Sequence changes in a minibinder against an Aurantimonas aggregata peptidase

The surface covered by the binder consisted of loops bearing proline, histidine, leucine and valine, together with a charged helix and the loop after it. It belonged to a peptidase from Aurantimonas aggregata, of which the sequence here may be one domain. All structures and outcomes were computed, not measured, with each mutation judged by how a structure prediction model scored the interface.

Target sequence: MVGADPDRVVATARSWRGTPYHDHASLKGVGCDCLGLARGIWREVVGPEPFPIPPYSRDWGETGPREVLAEGVRRMMPEITASEAGPGALVLFRMKPRAITKHVGILTGNDTFLHAYERLGVVEEPLAHAWRRRIAFAFLFPQR

Starting binder, 64 residues: MSIKSLIKRAKELIKKIPNEPHKKRVKRALKNFDKIAEKYGYTKEQKKEYLEDLIDIAEDKLKQ

The two are predicted to dock like this:
């Protein structure tokens, strides 16, 4: 399975560093949330966004079997296993056992990832064991 | 709201932002709107979304 050039995805992701956090936004350097970061990378690498993933709430952590975010991403992006995910992959983290996945990141190196986090904005962090073990789903940005 | 009305609204909000770094950031995004929309081939709906996001961020900065 072949996705967009990983180097291009990583370079694009890194160009968002320092963007402040803002719920539901996707404006480079101005404000974005974790999904907004992924949306911005899509626009720069792939092209126009398809129709939006269904709206989500900040209080997603409620019980329920549906992975609304993962299902939405799956409609647009080829899925790979967590073990297949390398630089340029979009990953969804499960932050609590049995919770639905709500947090999005982009792998940038073998042991680094980039994400938008509420207090920090868009930052690149080590993919430490605590983060790596939480990867529940992984996807490739598609080729044009 | 029309794209012209959204731009006018954004300009009005930017003038009111008290924090100068926040104001500059929002103002730059508005100045770059046309260039970004052309570069990525934004539809009318995507142009409105950009401006609506910018207005939402500007409104949030008025509260600070």
């Amino acid at each position: 399975m072949v996705g967009a050039d990983p180097d291009r995805v990583v370079a694009t992701a890194r160009s968002w560093r320092g963007t402040p956090y803002h719920d539901h936004a996707s404006l480079k350097g101005v404000g974005c949330d974790c999904l907004g970061l992924a949306r911005g990378i899509w626009r720069e690498v792939v092209g126009p966004e398809p129709f939006p993933i269904p709206p989500y709430s900040r209080d997603w952590g409620e019980t329920g079997p549906r992975e609304v975010l993962a299902e939405g991403v799956r409609r647009m992006m080829p899925e790979i296993t967590a073990s297949e995910a390398g630089p340029g992959a979009l990953v969804l983290f499960r932050m609590k056992p049995r919770a639905i996945t709500k947090h999005v990141g982009i792998l940038t190196g073998n042991d680094t990832f980039l994400h938008a986090y509420e207090r920090l904005g868009v930052v690149e962090e080590p993919l430490a064991h605590a983060w790596r073990r939480r990867i529940a789903f992984a996807f490739l940005f598609p080729q044009r | 709201m029309s794209i012209k009305s959204l731009i006018k609204r954004a300009k009005e909000l930017i003038k009111k932002i008290p924090n100068e770094p926040h104001k500059k950031r929002v103002k730059r995004a508005l100045k770059n709107f046309d260039k970004i929309a052309e570069k990525y081939g934004y539809t009318k709906e995507q142009k409105k979304e950009y401006l609506e996001d910018l207005i939402d961020i500007a409104e949030d900065k008025l509260k600070q």

The binder's second helix contributed Arg25, Ala29 and Tyr40, a loop supplied Tyr42, and the third helix presented Glu49, Tyr50, Asp53, Leu54, Asp56, Ile57 and Asp60. Each variant was compared with the parent sequence, meaning the best design up to that point. Mutations always refer to the binder.

Asp53→Ser altered a third-helix residue that lay against target Ala25 and Leu27 and hydrogen-bonded to the backbone of target Ser26. The variant ranked higher and became the parent sequence. Serine kept only the Leu27 contact, so the gain came despite a lost hydrogen bond. A small neutral group may have been easier to bury beside leucine than a carboxylate, which is costly to strip of water.

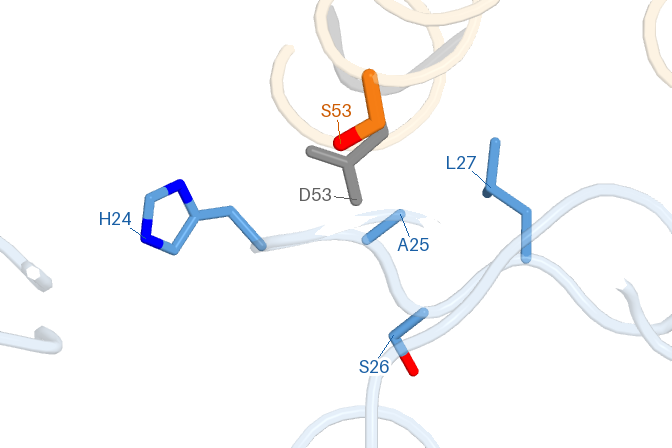
Asp53→Ser beside target His24, Ala25, Ser26 and Leu27, with the old side chain gray, the new one orange and target residues blue. Each close-up shows one of several predicted models, with close polar atoms joined by dashes; the discussion ignores those that don't recur across predictions.

Ser53→Thr added a methyl group to the serine that now rested on target Leu27. The modelled interaction got weaker, and serine stayed. Threonine reached target Ala25 as well as Leu27, but its branched side chain may have crowded the site or suited the helix less well.

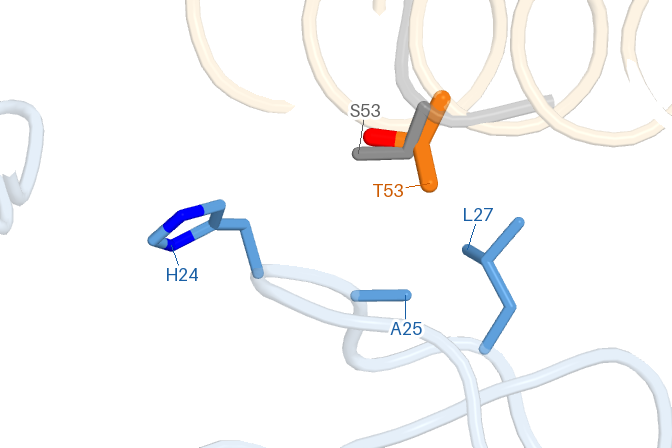
Ser53→Thr with target His24, Ala25 and Leu27.

Ala29→Ser put a hydroxyl on a second-helix residue that by then only grazed target Val30. This variant was far inferior by the score, and the model could no longer place the binder with confidence. So faint a contact hardly explained this; alanine may have mattered as a small, nonpolar residue that favors a helix.

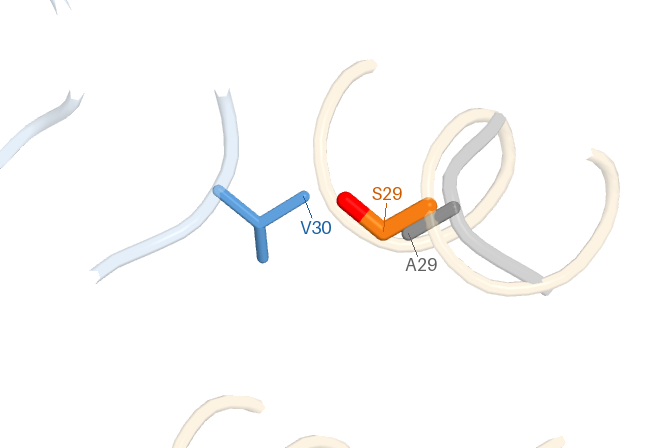
Ala29→Ser near target Val30, with the variant laid onto the earlier design's pose.

Tyr40→Met replaced a second-helix ring that lay against Arg43 and Glu44 of the target's helix. It ranked far lower, with no dependable binding geometry. A flat aromatic ring can cover the stems of long charged side chains, and flexible methionine probably made a poor substitute.

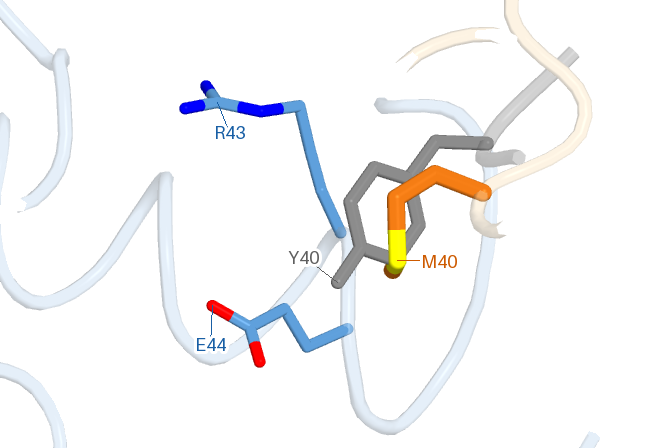
Tyr40→Met with target Arg43 and Glu44.

Leu54→Lys + Ile57→Ala changed two third-helix residues, the leucine touching target Leu27 and the isoleucine touching target His22 and Val30. The modelled interaction became much weaker, and the binder's placement was uncertain. Either a charge on this nonpolar patch or the gap left by alanine could have been responsible.

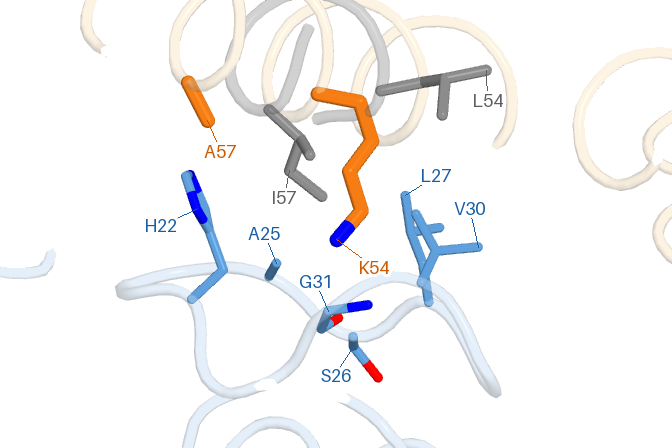
Leu54→Lys + Ile57→Ala near target His22, Leu27 and Val30, with the variant placed in the earlier design's pose.

Ile57→Leu exchanged the side chain on target His22 and Val30 for its isomer. The result ranked far below the parent sequence and gave no reliable complex. Since size and hydrophobicity were preserved, the site appeared to depend on shape: isoleucine branches next to the backbone, leucine one carbon further out.

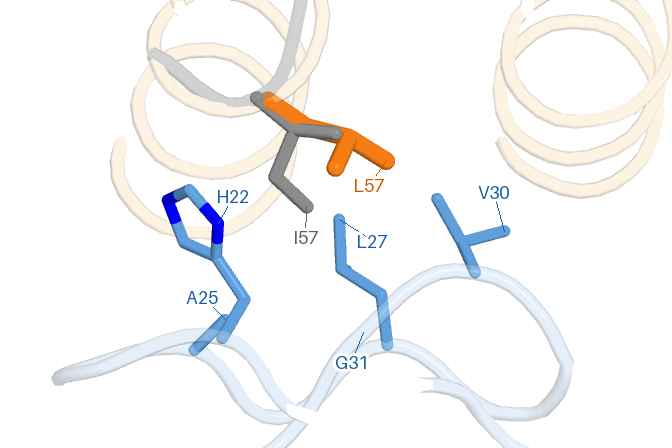
Ile57→Leu overlaid on the earlier design's pose, with target His22, Leu27 and Val30.

Tyr42→Glu changed the loop residue that both leaned on and hydrogen-bonded to target Arg43. By the score it was far inferior, and its position on the target was doubtful. Glutamate could in principle pair with arginine, but opposite charge apparently did not replace the broad surface of a ring.

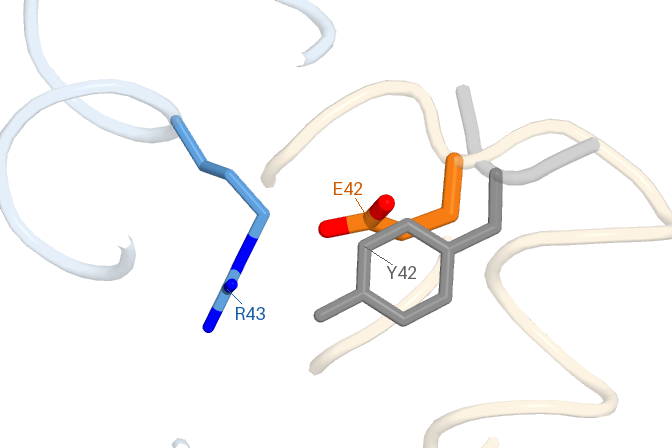
Tyr42→Glu beside target Arg43.

Arg25→Leu + Tyr42→Trp enlarged that same ring on target Arg43 and replaced an arginine that lay along target Pro20, Gly29 and Val30, hydrogen-bonding to the Gly29 backbone. The pair ranked much lower, without a trustworthy docking arrangement. Leucine's side chain cannot donate that bond, and tryptophan may have been too bulky, but their effects could not be separated.

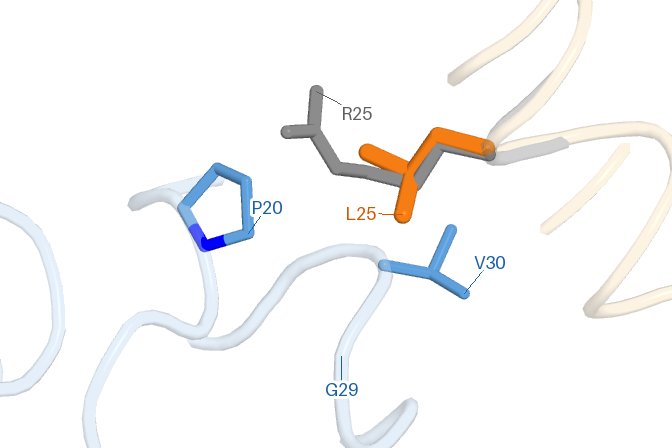
Arg25→Leu near target Pro20, Gly29 and Val30, with the variant set onto the earlier design's pose.

Asp56→Asn + Ile57→Asn altered a third-helix aspartate that hydrogen-bonded to target His22, along with the isoleucine on target His22 and Val30. The modelled interaction weakened sharply, and no convincing complex emerged. Given the result with leucine, a polar amide at position 57 was the likelier cause, although the pair did not establish this.

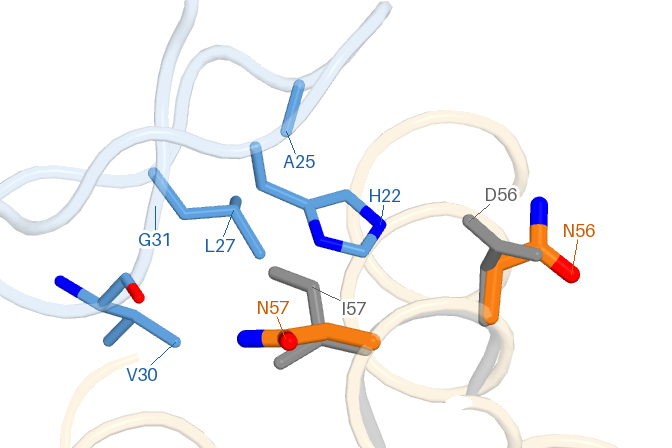
Asp56→Asn + Ile57→Asn superposed on the earlier design's pose, with target His22, Leu27 and Val30.

Tyr50→Glu removed a third-helix ring that rested on target Leu27. This variant fell far down the ranking, and the model was unsure where it sat. A carboxylate probably gave the leucine little of the nonpolar cover that tyrosine had provided.

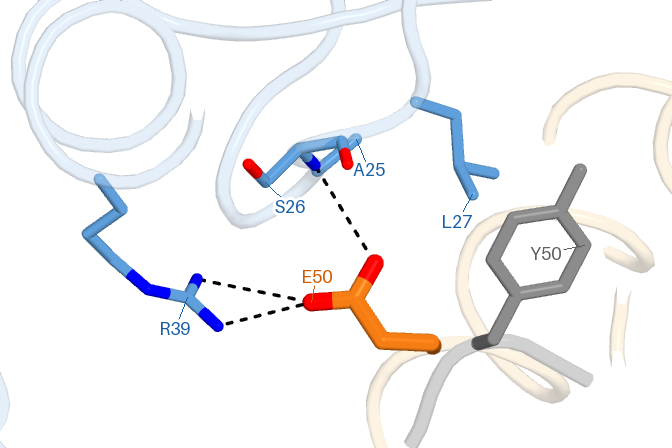
Tyr50→Glu with target Ala25, Ser26, Leu27 and Arg39.

Ala29→Phe + Tyr50→Trp enlarged both the alanine at the edge of target Val30 and the ring on target Leu27. It proved far inferior by the score, with no well-defined placement. Either larger side chain might have held the binder away from the target's loop.

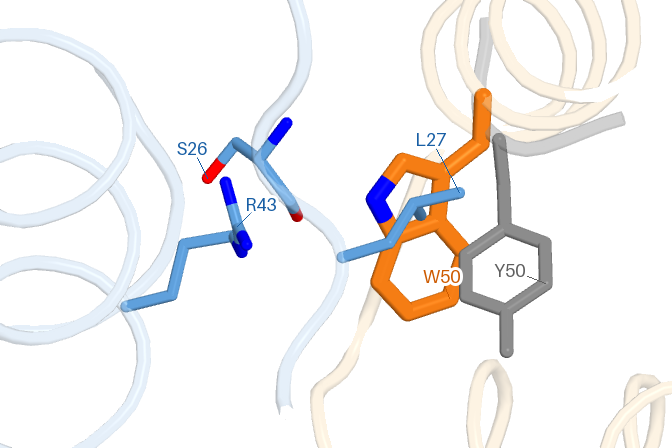
Tyr50→Trp near target Ser26, Leu27 and Arg43, with the variant laid onto the earlier design's pose.

Ala29→Leu, made alone, put a larger aliphatic group where alanine just brushed target Val30. The modelled interaction was much weaker and its geometry unreliable. Together with the serine result, this suggested a tight spot that accepted neither added bulk nor polarity.

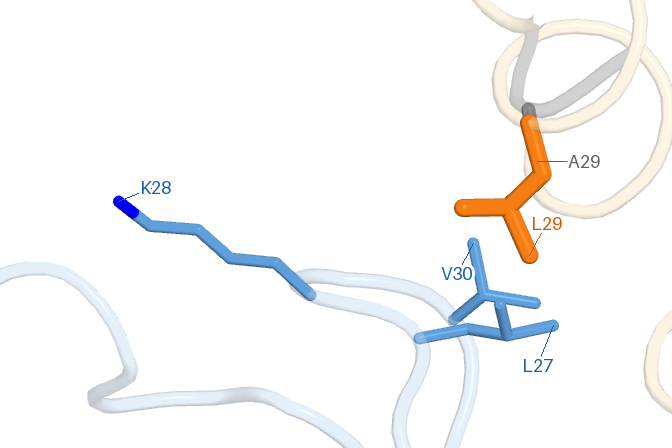
Ala29→Leu in the earlier design's pose, beside target Leu27, Lys28 and Val30.

Gln46→Arg changed a third-helix residue that had only marginal contact with target Glu49. It ranked far higher and was adopted as the parent sequence. The arginine hydrogen-bonded to the backbone of target Ser26 and lay against target Arg43, while binder Tyr42 lost its hydrogen bond to Arg43. The long side chain probably anchored the binder to the target's loop well enough to outweigh the nearby positive charges of target Arg39 and Arg43.

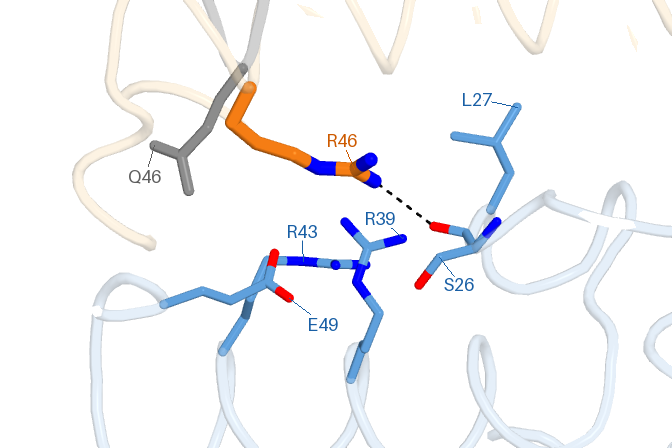
Gln46→Arg among target Ser26, Leu27, Arg39, Arg43 and Glu49.

Gly41→Val added a side chain in the binder's loop, where glycine scarcely reached target Pro48. The ranking was essentially unchanged, and glycine was retained. Valine did pack on Pro48, and binder Tyr40, Arg46 and Ser53 gained contacts with target Arg43, Glu49 and the His24 backbone, respectively. However, binder Arg25 lost its hold on target Pro20 and Gly29, so gains and losses may have cancelled.

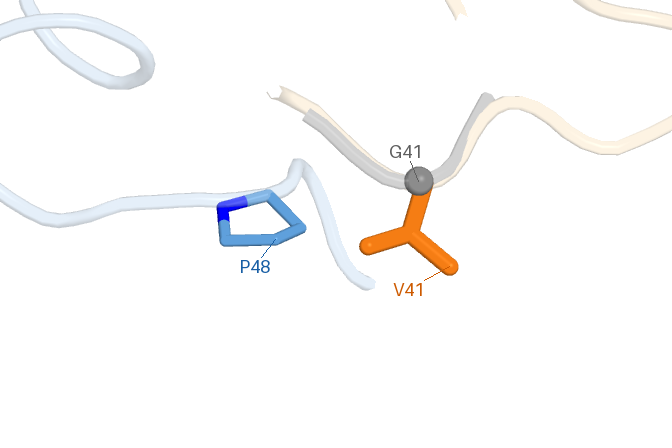
Gly41→Val beside target Pro48, with the old binder laid onto the new pose.

Tyr42→Met + Leu54→Phe took away the ring on target Arg43 and introduced one where leucine met target Leu27. The variant was far inferior to the parent sequence by the score and could not be positioned reliably. The loss of aromatic packing at one site or crowding at the other could have accounted for this.

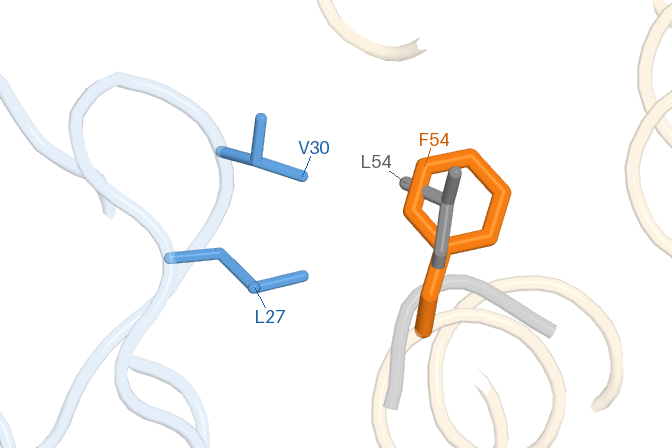
Leu54→Phe near target Leu27 and Val30, with the variant overlaid on the earlier design's pose.

His22→Met + Tyr40→Phe replaced the binder's own His22, a second-helix residue with no consistent target contact, and removed the hydroxyl from the ring on target Glu44. The modelled interaction got stronger, and both mutations entered the parent sequence. Methionine packed on target Pro20, phenylalanine stayed on Glu44, and binder Leu54 reached target Val30. Binder Arg25 lost packing against target Gly29 and Val30, as did binder Asp60 against target His22. The new nonpolar contacts plausibly helped, but neither mutation could be credited alone.

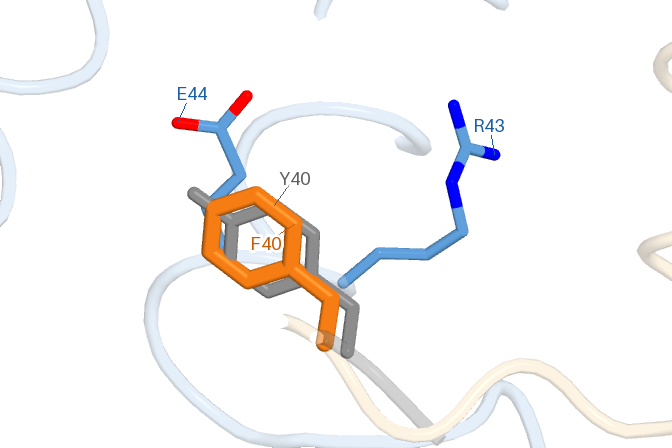
Tyr40→Phe with target Arg43 and Glu44.

Ala29→Leu was then made in this parent sequence, where alanine still only skimmed target Val30. It ranked far lower, again without a credible complex. The intervening mutations had apparently opened no room for leucine.

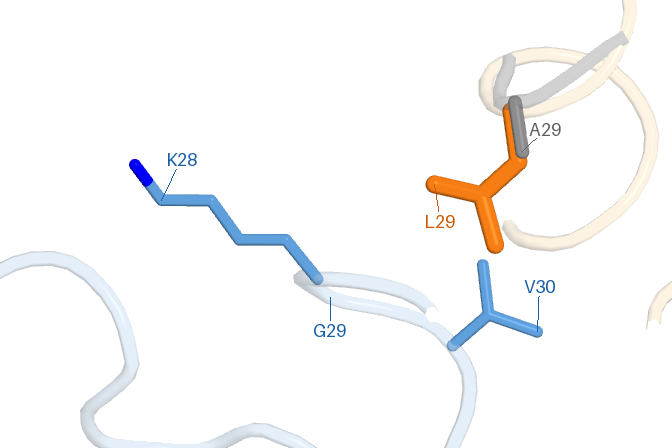
Ala29→Leu near target Lys28, Gly29 and Val30, with the variant placed in the earlier design's pose.

Asn32→Ala + Ser53→Ala changed a second-helix residue without a lasting target contact and the serine on target Leu27. The modelled interaction became far weaker. Ala32 made no regular contact either, and Ala53 only grazed target Ala25 and Leu27. Binder Arg46 lost its bond to the target Ser26 backbone and its packing on target Arg43. Binder Met22, Phe40 and Arg46 gained contacts with target Val30, Arg43 and Glu49, respectively. Disturbing the arginine anchor was a plausible cause, though either mutation could have done it.

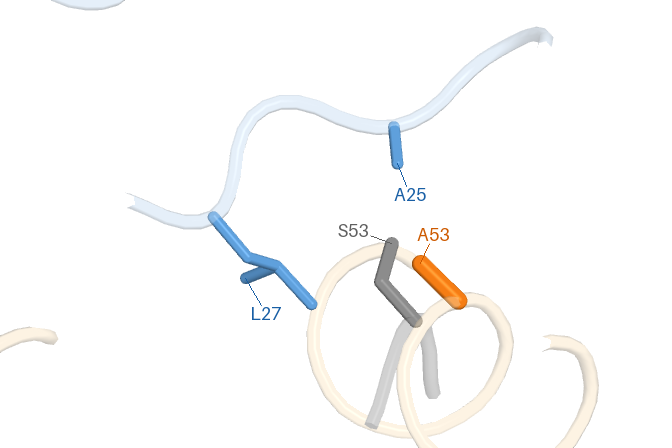
Ser53→Ala with target Ala25 and Leu27.

Asp56→Ser shortened a third-helix residue that in this parent sequence no longer held a steady target contact. The variant was level by the score, so aspartate remained. Serine came just within reach of target His22, suggesting that this position contributed little by then.

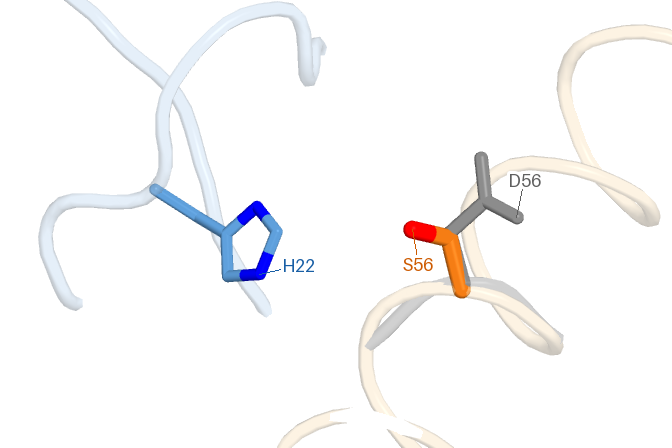
Asp56→Ser beside target His22.

The best design overall carried His22→Met + Tyr40→Phe + Gln46→Arg + Asp53→Ser. It ranked far higher than the starting binder, and its interface was predicted with confidence.

Final binder: MSIKSLIKRAKELIKKIPNEPMKKRVKRALKNFDKIAEKFGYTKERKKEYLESLIDIAEDKLKQ

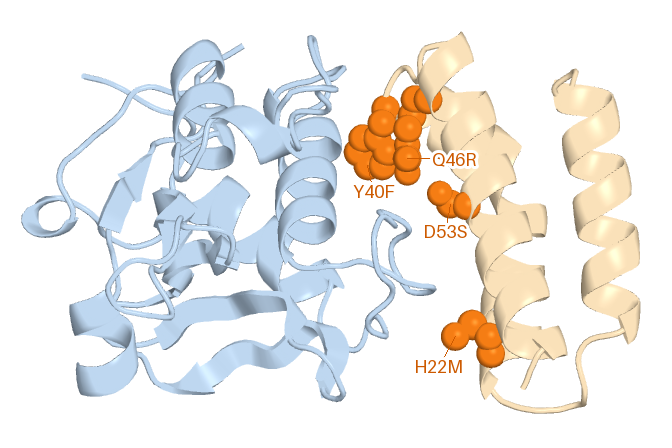
The final complex, with the target pale blue, the binder pale orange and side chains that differ from the start as orange spheres.

The predictions favored close-fitting nonpolar cover for the target's loop. Binder Tyr50 and Leu54 lay on target Leu27, with Leu54 also reaching target Val30, and Ile57 fitted against target His22 and Val30. Serine was preferred to aspartate or threonine at position 53, and alanine to serine or leucine at position 29.

On the target's helix, the predictions favored aromatic rings: phenylalanine or tyrosine at binder position 40 against Glu44, and tyrosine at 42 against Arg43. Arginine at binder position 46, reaching the target Ser26 backbone, gave the largest predicted gain. Binder Arg25 bonded to the target Gly29 backbone and shared target Pro20 with binder Met22, a residue tested only together with Phe40. Binder Glu49 formed a salt bridge with target Arg39, and binder Asp60 a hydrogen bond with target His22, though neither was varied. Positions 41 and 56 each tolerated the one single substitution tried.

The changes to avoid, according to the predictions, were glutamate in place of the rings at binder positions 42 and 50, methionine at 40, added bulk or polarity at 29, and even so modest a change of shape as leucine at 57.